# Tuning an antibody Fv against a Streptomycetaceae carrier domain-containing protein

Our target was a carrier domain-containing protein from Streptomycetaceae: MSTGTQLRQELTDMWQEIFAVPDEEFDSEESLFEAGGTSLQAVQLMTRIEEAYGVQIPLPVVFAEGSVDRLAELVEEGLLASLGELSEEEALRMLQEETERAARDA

The starting Fv, numbered sequentially along each chain, was: VH: EVQLVQSGAEVKKPGESLKISCKGSGYTSTKYWIGWVRQMPGKGLEWMGDIFPPASVSYYSEKFKVQVTISADKSISTAYLQWSSLKASDTAMYYCARLDVSEHYSYDYWGQGTLVTVSS VL: DIVMTQTPLSLSVTPGQPASISCRSSQSLHSGTKWRSLHWYLQKPGQSPQLLIYEISKRFEGVPDRFSGSGSGTDFTLKISRVEAEDVGVYYCMQLYQSPYTFGQGTKVEIK

Here is the predicted structure of the unmutated complex.
């Protein structure tokens, strides 16, 4: 099972909880605005995404552009951008910790 | 052609109300907010807030939240900036700008500006 | 609030020479994402601001290739490889990372 499939499913679950939409009526291409969502629901969704993935998507983007399909793309982009922002020291520390952990498990 | 056309210059006295407008054309509005930006005489640019006209959802800078009202009439593709009681310190150039949240993620097209002069 | 600090505030350039404008943010902007990034605007004398560079380094439609943007984290730069007379005006950086969205103070570019 790919990580992209898991991400999309997790976002679908968040969406359905916030909007109370059953599987039969869910549309992964419909934005929060098109679904008739409120600003409160947009804030709830962006907060859940930040808690789950550490990705801060601005309210204007979540509200106007935020379908599950689009949010999956934005979250993936945000995760990749976070990896690119690691300092050399942080990246080296993470590698050293993984090496030490692997050595202990061996 | 994307255009944002603002209402004309205004000369007002302190305490008067004012509503200025920004009419958008040449694009389909479901992906765009309209932002308002203040430029005081001889000064830089200050973001005031945004509105999403299709849903009339506004998002304000805390500095301006109680000083102005941002509204829209989606049937005529127009956003508004409104004061209930102007002060001399509101004298400035006011720009509207289109916030693109799908391609540029920035204010890509700007209105020509509305000069508001408030003097005793 | 994220404070955007531009240097220099004023720049006088001989036509044909390069110019460089610095913009520093008080917090990291996570500069690798489209939606939480740094943009550059030019306000020519008597005109509205116009988008010049978006997402740090991408030129907006119609912007000449003598304009380039770069940077990450807290440090960003706009370069003009050969300044022309039409490039005079005030250059602003702007962050759309976090509300309230903020501009730098502006850098006035003049021809000497």
């Amino acid at each position: 099972m790919s990580t992209g499939t898991q991400l999309r499913q997790e976002l679908t679950d968040m969406w359905q909880e916030i909007f109370a939409v059953p599987d039969e009526e869910f549309d992964s291409e419909e934005s929060l605005f098109e679904a008739g969502g409120t600003s409160l629901q947009a804030v709830q969704l962006m907060t859940r995404i930040e808690e789950a993935y550490g990705v801060q998507i601005p309210l204007p983007v979540v509200f106007a552009e935020g379908s599950v399909d689009r949010l999956a793309e934005l979250v993936e982009e945000g995760l990749l951008a976070s990896l690119g922002e690691l300092s050399e020291e942080e990246a080296l520390r993470m590698l050293q910790e993984e090496t030490e952990r692997a050595a202990r498990d061996a | 052609e994307v255009q944002l056309v603002q209402s004309g210059a205004e000369v007002k006295k302190p305490g008067e109300s004012l509503k200025i407008s920004c009419k958008g054309s040449g694009y389909t509005s479901t992906k765009y907010w309209i932002g308002w930006v203040r430029q005081m005489p001889g000064k830089g640019l200050e973001w005031m807030g945004d509105i999403f006209p299709p849903a009339s959802v506004s998002y304000y800078s805390e500095k301006f939240k109680v000083q102005v009202t941002i509204s829209a009439d989606k049937s005529i593709s127009t956003a508004y900036l409104q004061w209930s009681s102007l002060k001399a310190s509101d004298t400035a150039m006011y720009y509207c700008a289109r916030l693109d949240v799908s391609e540029h993620y920035s204010y890509d097209y700007w209105g020509q500006g509305t000069l508001v002069t408030v003097s005793s | 609030d994220i404070v955007m600090t531009q240097t220099p505030l004023s720049l006088s350039v001989t036509p044909g020479q390069p110019a460089s404008i610095s913009c520093r943010s008080s917090q990291s902007l996570h500069s690798g994402t489209k939606w939480r990034s740094l943009h550059w605007y030019l306000q020519k004398p008597g005109q509205s601001p116009q988008l010049l560079i978006y997402e740090i380094s991408k030129r907006f439609e119609g912007v000449p290739d003598r304009f380039s943007g770069s940077g990450s984290g807290t440090d960003f730069t706009l370069k003009i490889s050969r300044v022309e007379a039409e490039d005079v005006g005030v250059y602003y950086c702007m962050q759309l990372y976090q509300s309230p969205y903020t501009f730098g103070q502006g850098t006035k570019v003049e021809i000497k």

Every structure and binding effect here came from computation, and none was measured.

## Trial 1

We begin with light S31D + K34V, which was predicted to strengthen binding. Light K34 had rested against target E77, with its positive charge near target R70. Valine settled against target I57 and L74, and the backbones of light V34 and G32 both hydrogen-bonded to that of target Q56. Heavy S102 also gained a hydrogen bond to target R70.

Light D31 made no lasting contact, so the valine's nonpolar fit seemed the likelier cause, though neither replacement was tested alone. This design became the template, the running best on which trials were built.

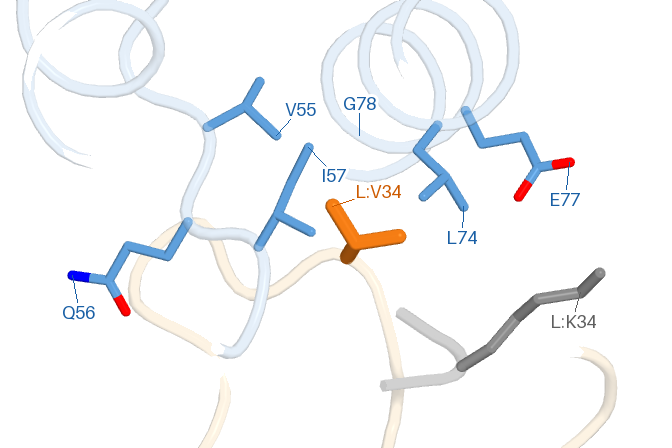
Light K34V near target Q56, I57 and L74, with the old binder overlaid on the new pose (old side chain gray, new orange, target residues blue). Throughout, dashed lines are the polar contacts of just the one model drawn; a bond that most other predictions lack is treated as absent in the text.

## Trial 2

Heavy D100G + light V34K brought a predicted loss. The returning lysine formed a salt bridge with target E77, but gave up target I57 and L74, and both backbone bonds to target Q56 disappeared. The charge pair apparently could not compensate, although heavy G100, without steady contacts, may also have loosened its loop.

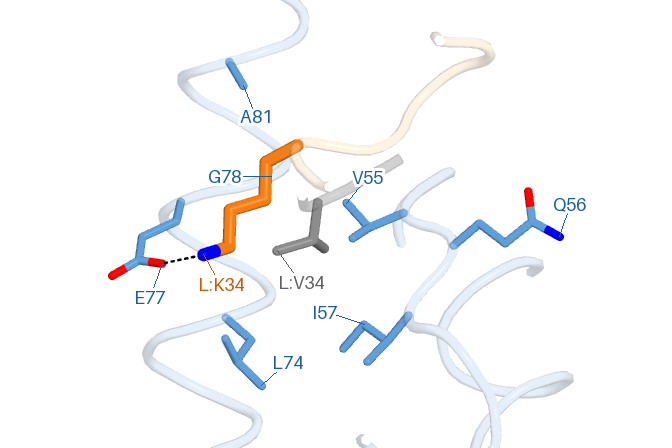
Light V34K near target Q56, I57, L74 and E77.

## Trial 3

Heavy L99F + light H30R was predicted to weaken binding greatly. Heavy L99 had held no steady contact, and light H30 had only grazed target E85. The variant could not be placed reliably, so contacts could not explain the loss.

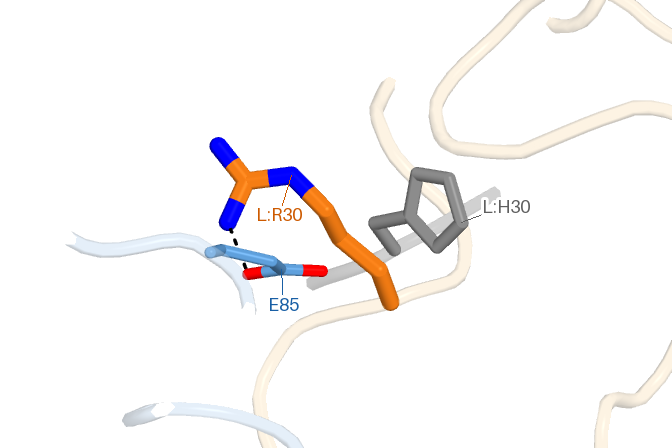
Light H30R with target E85.

## Trial 4

With heavy F52Y + V101Y came a large predicted loss. Heavy F52 had nestled among target F33, F63 and A64, and heavy V101 against target P60 and V61. No dependable complex emerged. Perhaps these nonpolar sites lacked room for an added hydroxyl or a whole ring.

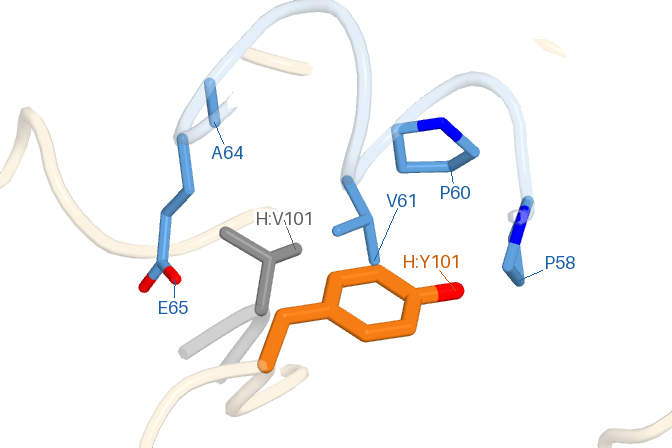
Heavy V101Y with target P58, P60, V61, A64 and E65.

## Trial 5

Heavy F52M + V57Y was predicted to weaken binding. Methionine kept target F33, F63 and A64 as neighbours, but a flexible chain may suit that aromatic patch less than a ring does. Meanwhile, heavy position 57 exchanged target F63 for S39. Either change could have been responsible.

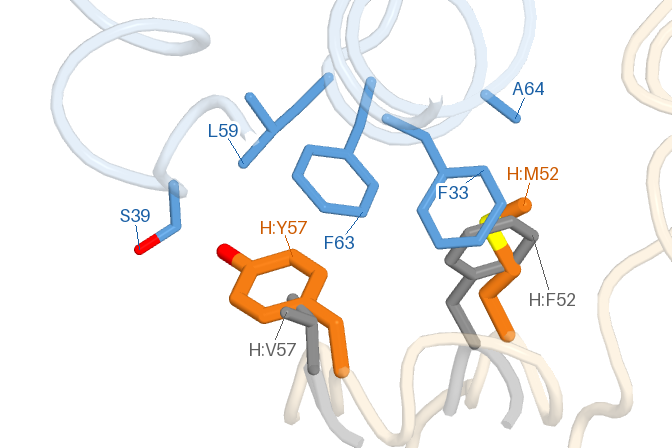
Heavy F52M + V57Y near target F33, S39, F63 and A64.

## Trial 6

Next, heavy L99I + Y105F gave a predicted loss. Heavy F105 met target P58, P60 and V61 just as tyrosine had, and neither residue at heavy position 99 held a steady contact. The contacts left this unexplained; the missing hydroxyl or altered loop packing might have mattered.

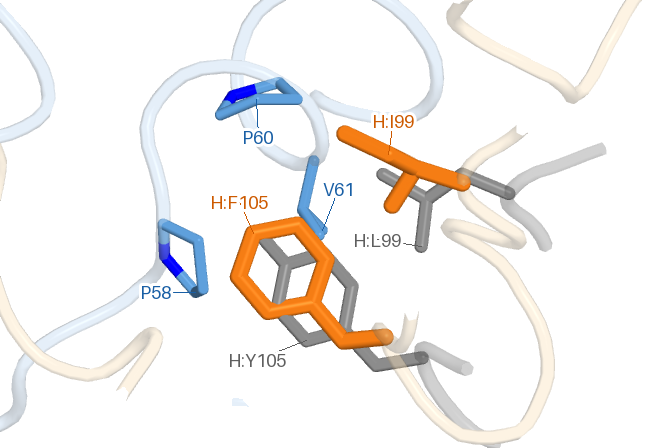
Heavy L99I + Y105F with target P58, P60 and V61.

## Trial 7

For heavy S102D + light Y101L, the prediction was weaker binding. Aspartate preserved serine's backbone hydrogen bond to target R70 but put a negative charge beside target E65, a plausible repulsion. Light position 101 lost its glancing touch on target P60. Despite new contacts elsewhere, heavy K31 lost its salt bridge to target E65, and light G32 its bond to target Q56.

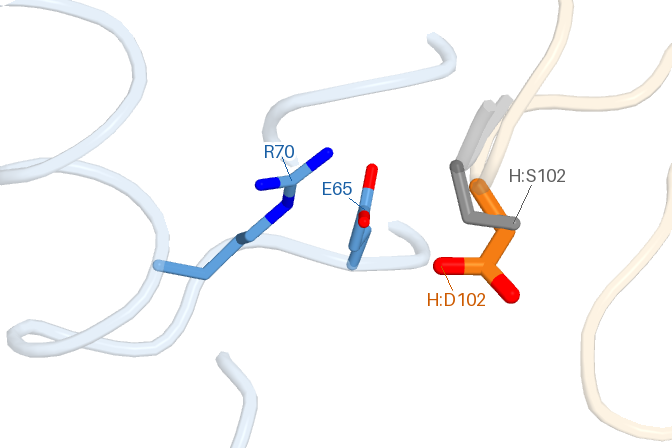
Heavy S102D near target E65 and R70.

## Trial 8

Heavy V57E + light W35F produced a predicted gain. Glutamate retained valine's contact with target F63 and added a hydrogen bond to target S39, work suited to its nonpolar stem and polar tip. Light F35 kept target P58 and L74 and also reached V61. Either could have helped, and both entered the template.

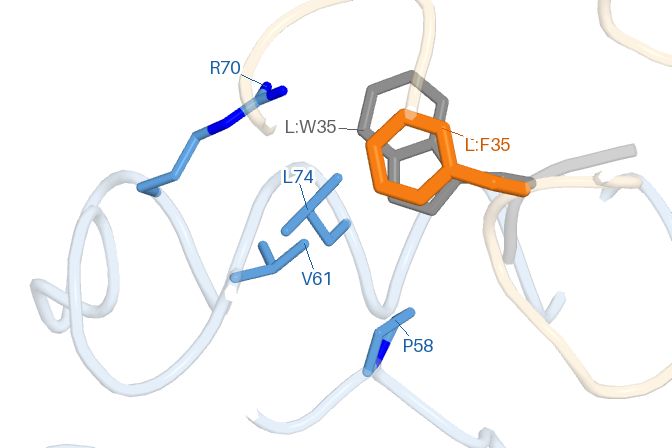
Light W35F near target P58, V61, R70 and L74.

## Trial 9

Heavy E57T + light V34Y was predicted to weaken binding sharply, and yielded no trustworthy pose. Threonine may have been too short to keep glutamate's bond to target S39, while tyrosine may have crowded valine's place beside target I57 and L74.

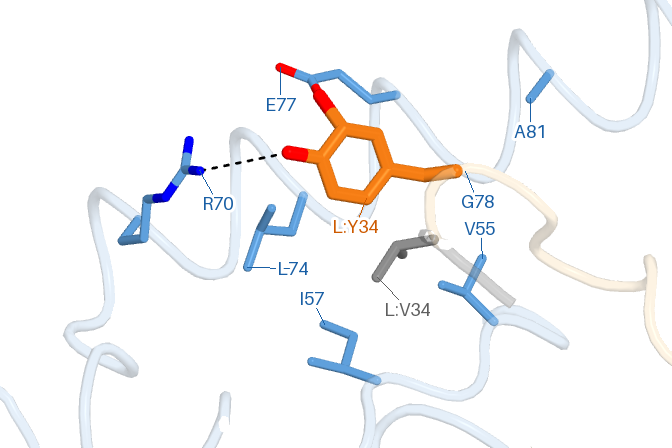
Light V34Y with target I57, R70, L74 and E77.

## Trial 10

A large predicted loss followed heavy F52S + light G32E. The binder's placement was uncertain, so we can reason only from the old contacts. Serine removed the ring that had met target F33, F63 and A64, and glutamate may have disturbed the glycine backbone that had paired with target Q56.

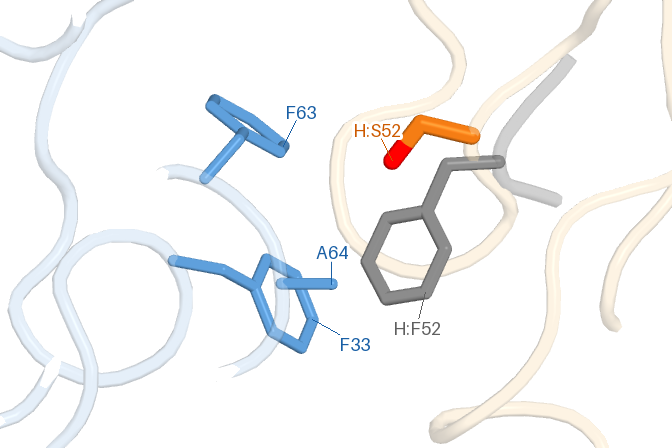
Heavy F52S, overlaid on the earlier design's pose, with target F33, F63 and A64.

## Trial 11

Heavy S106Y, on its own, was predicted to strengthen binding. Neither serine nor tyrosine touched the target steadily, so the contacts offered no explanation. The larger side chain may have braced the third heavy-chain binding loop. It joined the template.

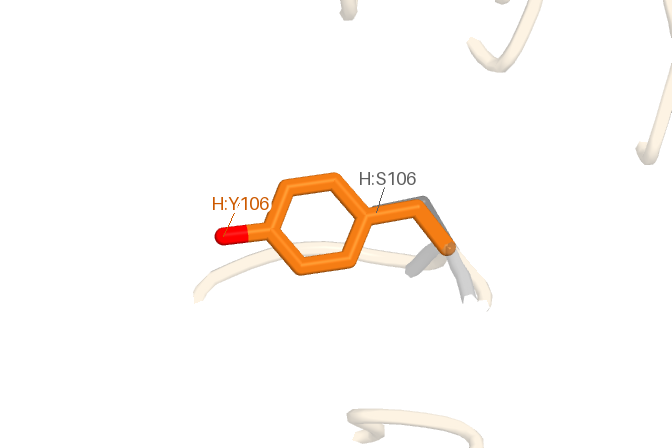
Heavy S106Y, with no target residue close enough to draw.

## Trial 12

Heavy T30H + light D31T left predicted binding about the same. Histidine brushed target A64 and E65, where threonine had brushed only E65. Light T31 made hydrogen bonds to target E85 that aspartate had lacked, but such bonds may merely replace those with water. The template stayed as it was.

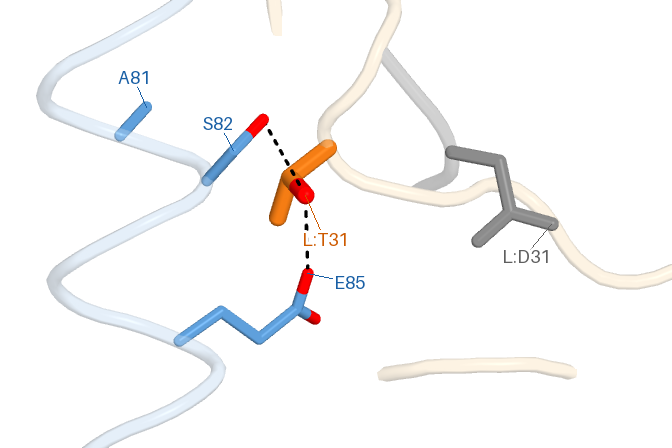
Light D31T near target A81, S82 and E85.

## Trial 13

Heavy E57L + light F35W led to a predicted loss. Leucine still lay against target S39 and F63 but could not form the hydrogen bond to S39. Tryptophan kept target V61 and traded P58 for L74. The missing bond was a reasonable suspect, though this pair alone could not settle it.

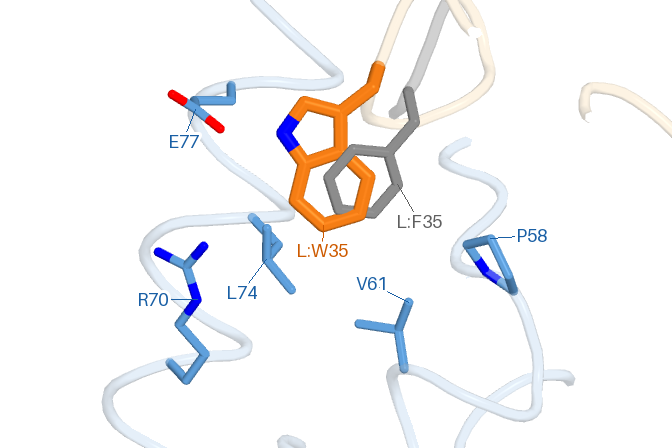
Light F35W near target P58, V61, L74 and E77.

## Trial 14

Light T33Q + V34Q was predicted to weaken binding. Light position 33 moved from target Q56 to A81, and light position 34 from target I57 and L74 to E77. Both backbone bonds to target Q56 vanished. As with lysine, a long polar residue at light position 34 seemed to draw the loop away.

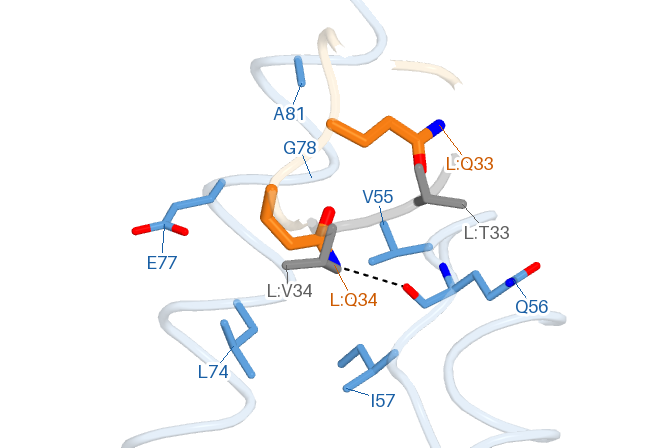
Light T33Q + V34Q near target Q56, I57, E77 and A81.

## Trial 15

The predicted loss from heavy W33V + E57T was large. Tryptophan had covered target P60 and F63 and hydrogen-bonded to the P60 backbone; valine, small and without a side-chain donor, only skimmed P60. Threonine lost the bond to target S39 and scarcely reached S39 or F63. Heavy V101 and Y105 also left target P60, suggesting a wider loosening.

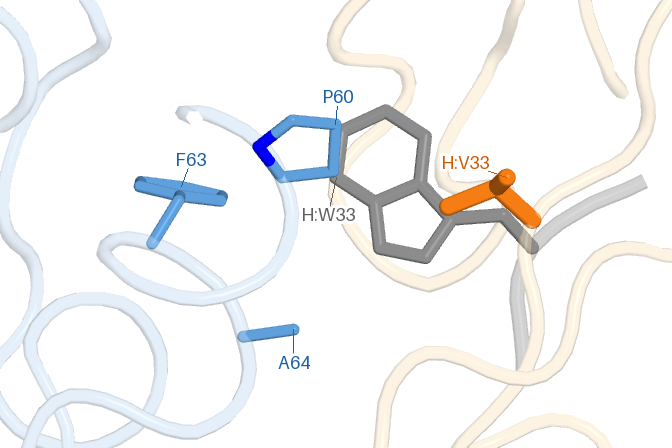
Heavy W33V near target P60, F63 and A64.

## Trial 16

Heavy A55L + light G32S was predicted to weaken binding severely. Leucine kept target F33 but lost F63, while serine forfeited the backbone bond to target Q56 and made only faint contacts. One or both sites probably depended on a very small residue.

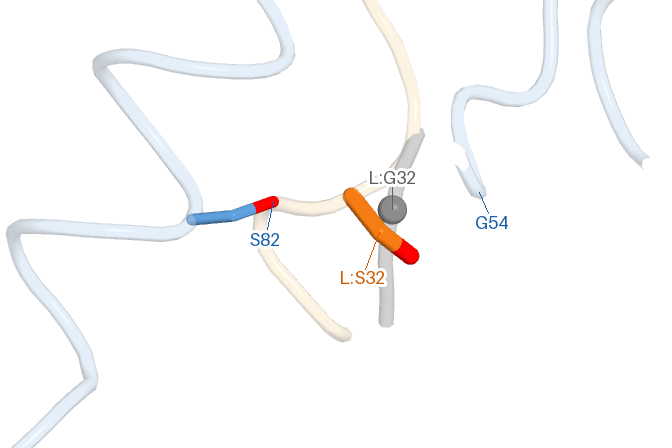
Light G32S near target G54 and S82.

## Trial 17

Light F35W alone made essentially no difference to predicted binding and was not kept. Tryptophan again held target V61 and exchanged P58 for L74. Since either ring served, heavy E57 became the likelier source of the gain in trial 8, and its removal the likelier cause of the loss in trial 13.

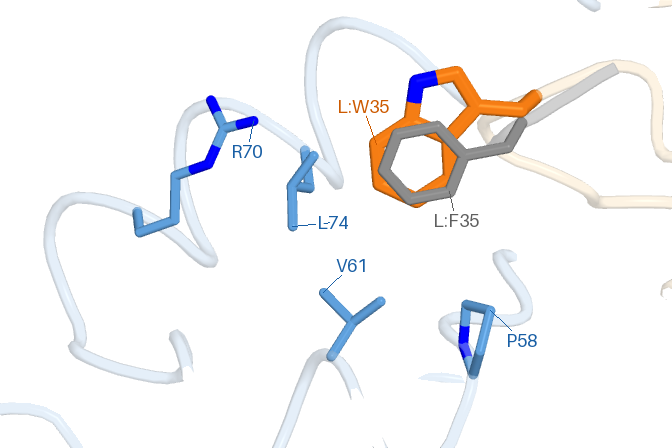
Light F35W near target P58, V61, R70 and L74.

## The final design and what the target favored

The best design carried heavy V57E + S106Y and light S31D + K34V + W35F, a large predicted gain over the start: VH: EVQLVQSGAEVKKPGESLKISCKGSGYTSTKYWIGWVRQMPGKGLEWMGDIFPPASESYYSEKFKVQVTISADKSISTAYLQWSSLKASDTAMYYCARLDVSEHYYYDYWGQGTLVTVSS VL: DIVMTQTPLSLSVTPGQPASISCRSSQSLHDGTVFRSLHWYLQKPGQSPQLLIYEISKRFEGVPDRFSGSGSGTDFTLKISRVEAEDVGVYYCMQLYQSPYTFGQGTKVEIK

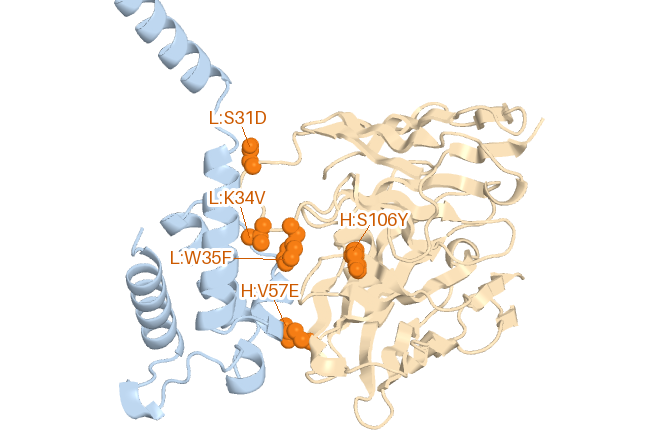
The final complex, with the target pale blue, the binder pale orange and side chains that differ from the start as orange spheres.

So what did this target want? The predictions favored a largely nonpolar cover for target F33, P58, P60, V61 and F63, with aromatic heavy W33, F52 and Y105 alongside compact heavy A55 and V101. At the edges, they favored heavy E57 reaching target S39 and uncharged heavy S102 near target E65. Heavy Y106 helped, apparently indirectly.

On the light chain, they favored G32 and a small hydrophobic V34, pairing backbones with target Q56 while valine met target I57 and L74. Light position 35 accepted phenylalanine or tryptophan.

They argued against long polar residues at light position 34, negative charge beside target E65, bulk at the compact sites, and removing the rings of heavy W33 or F52. Because most replacements came in pairs, most of these preferences remained inferences.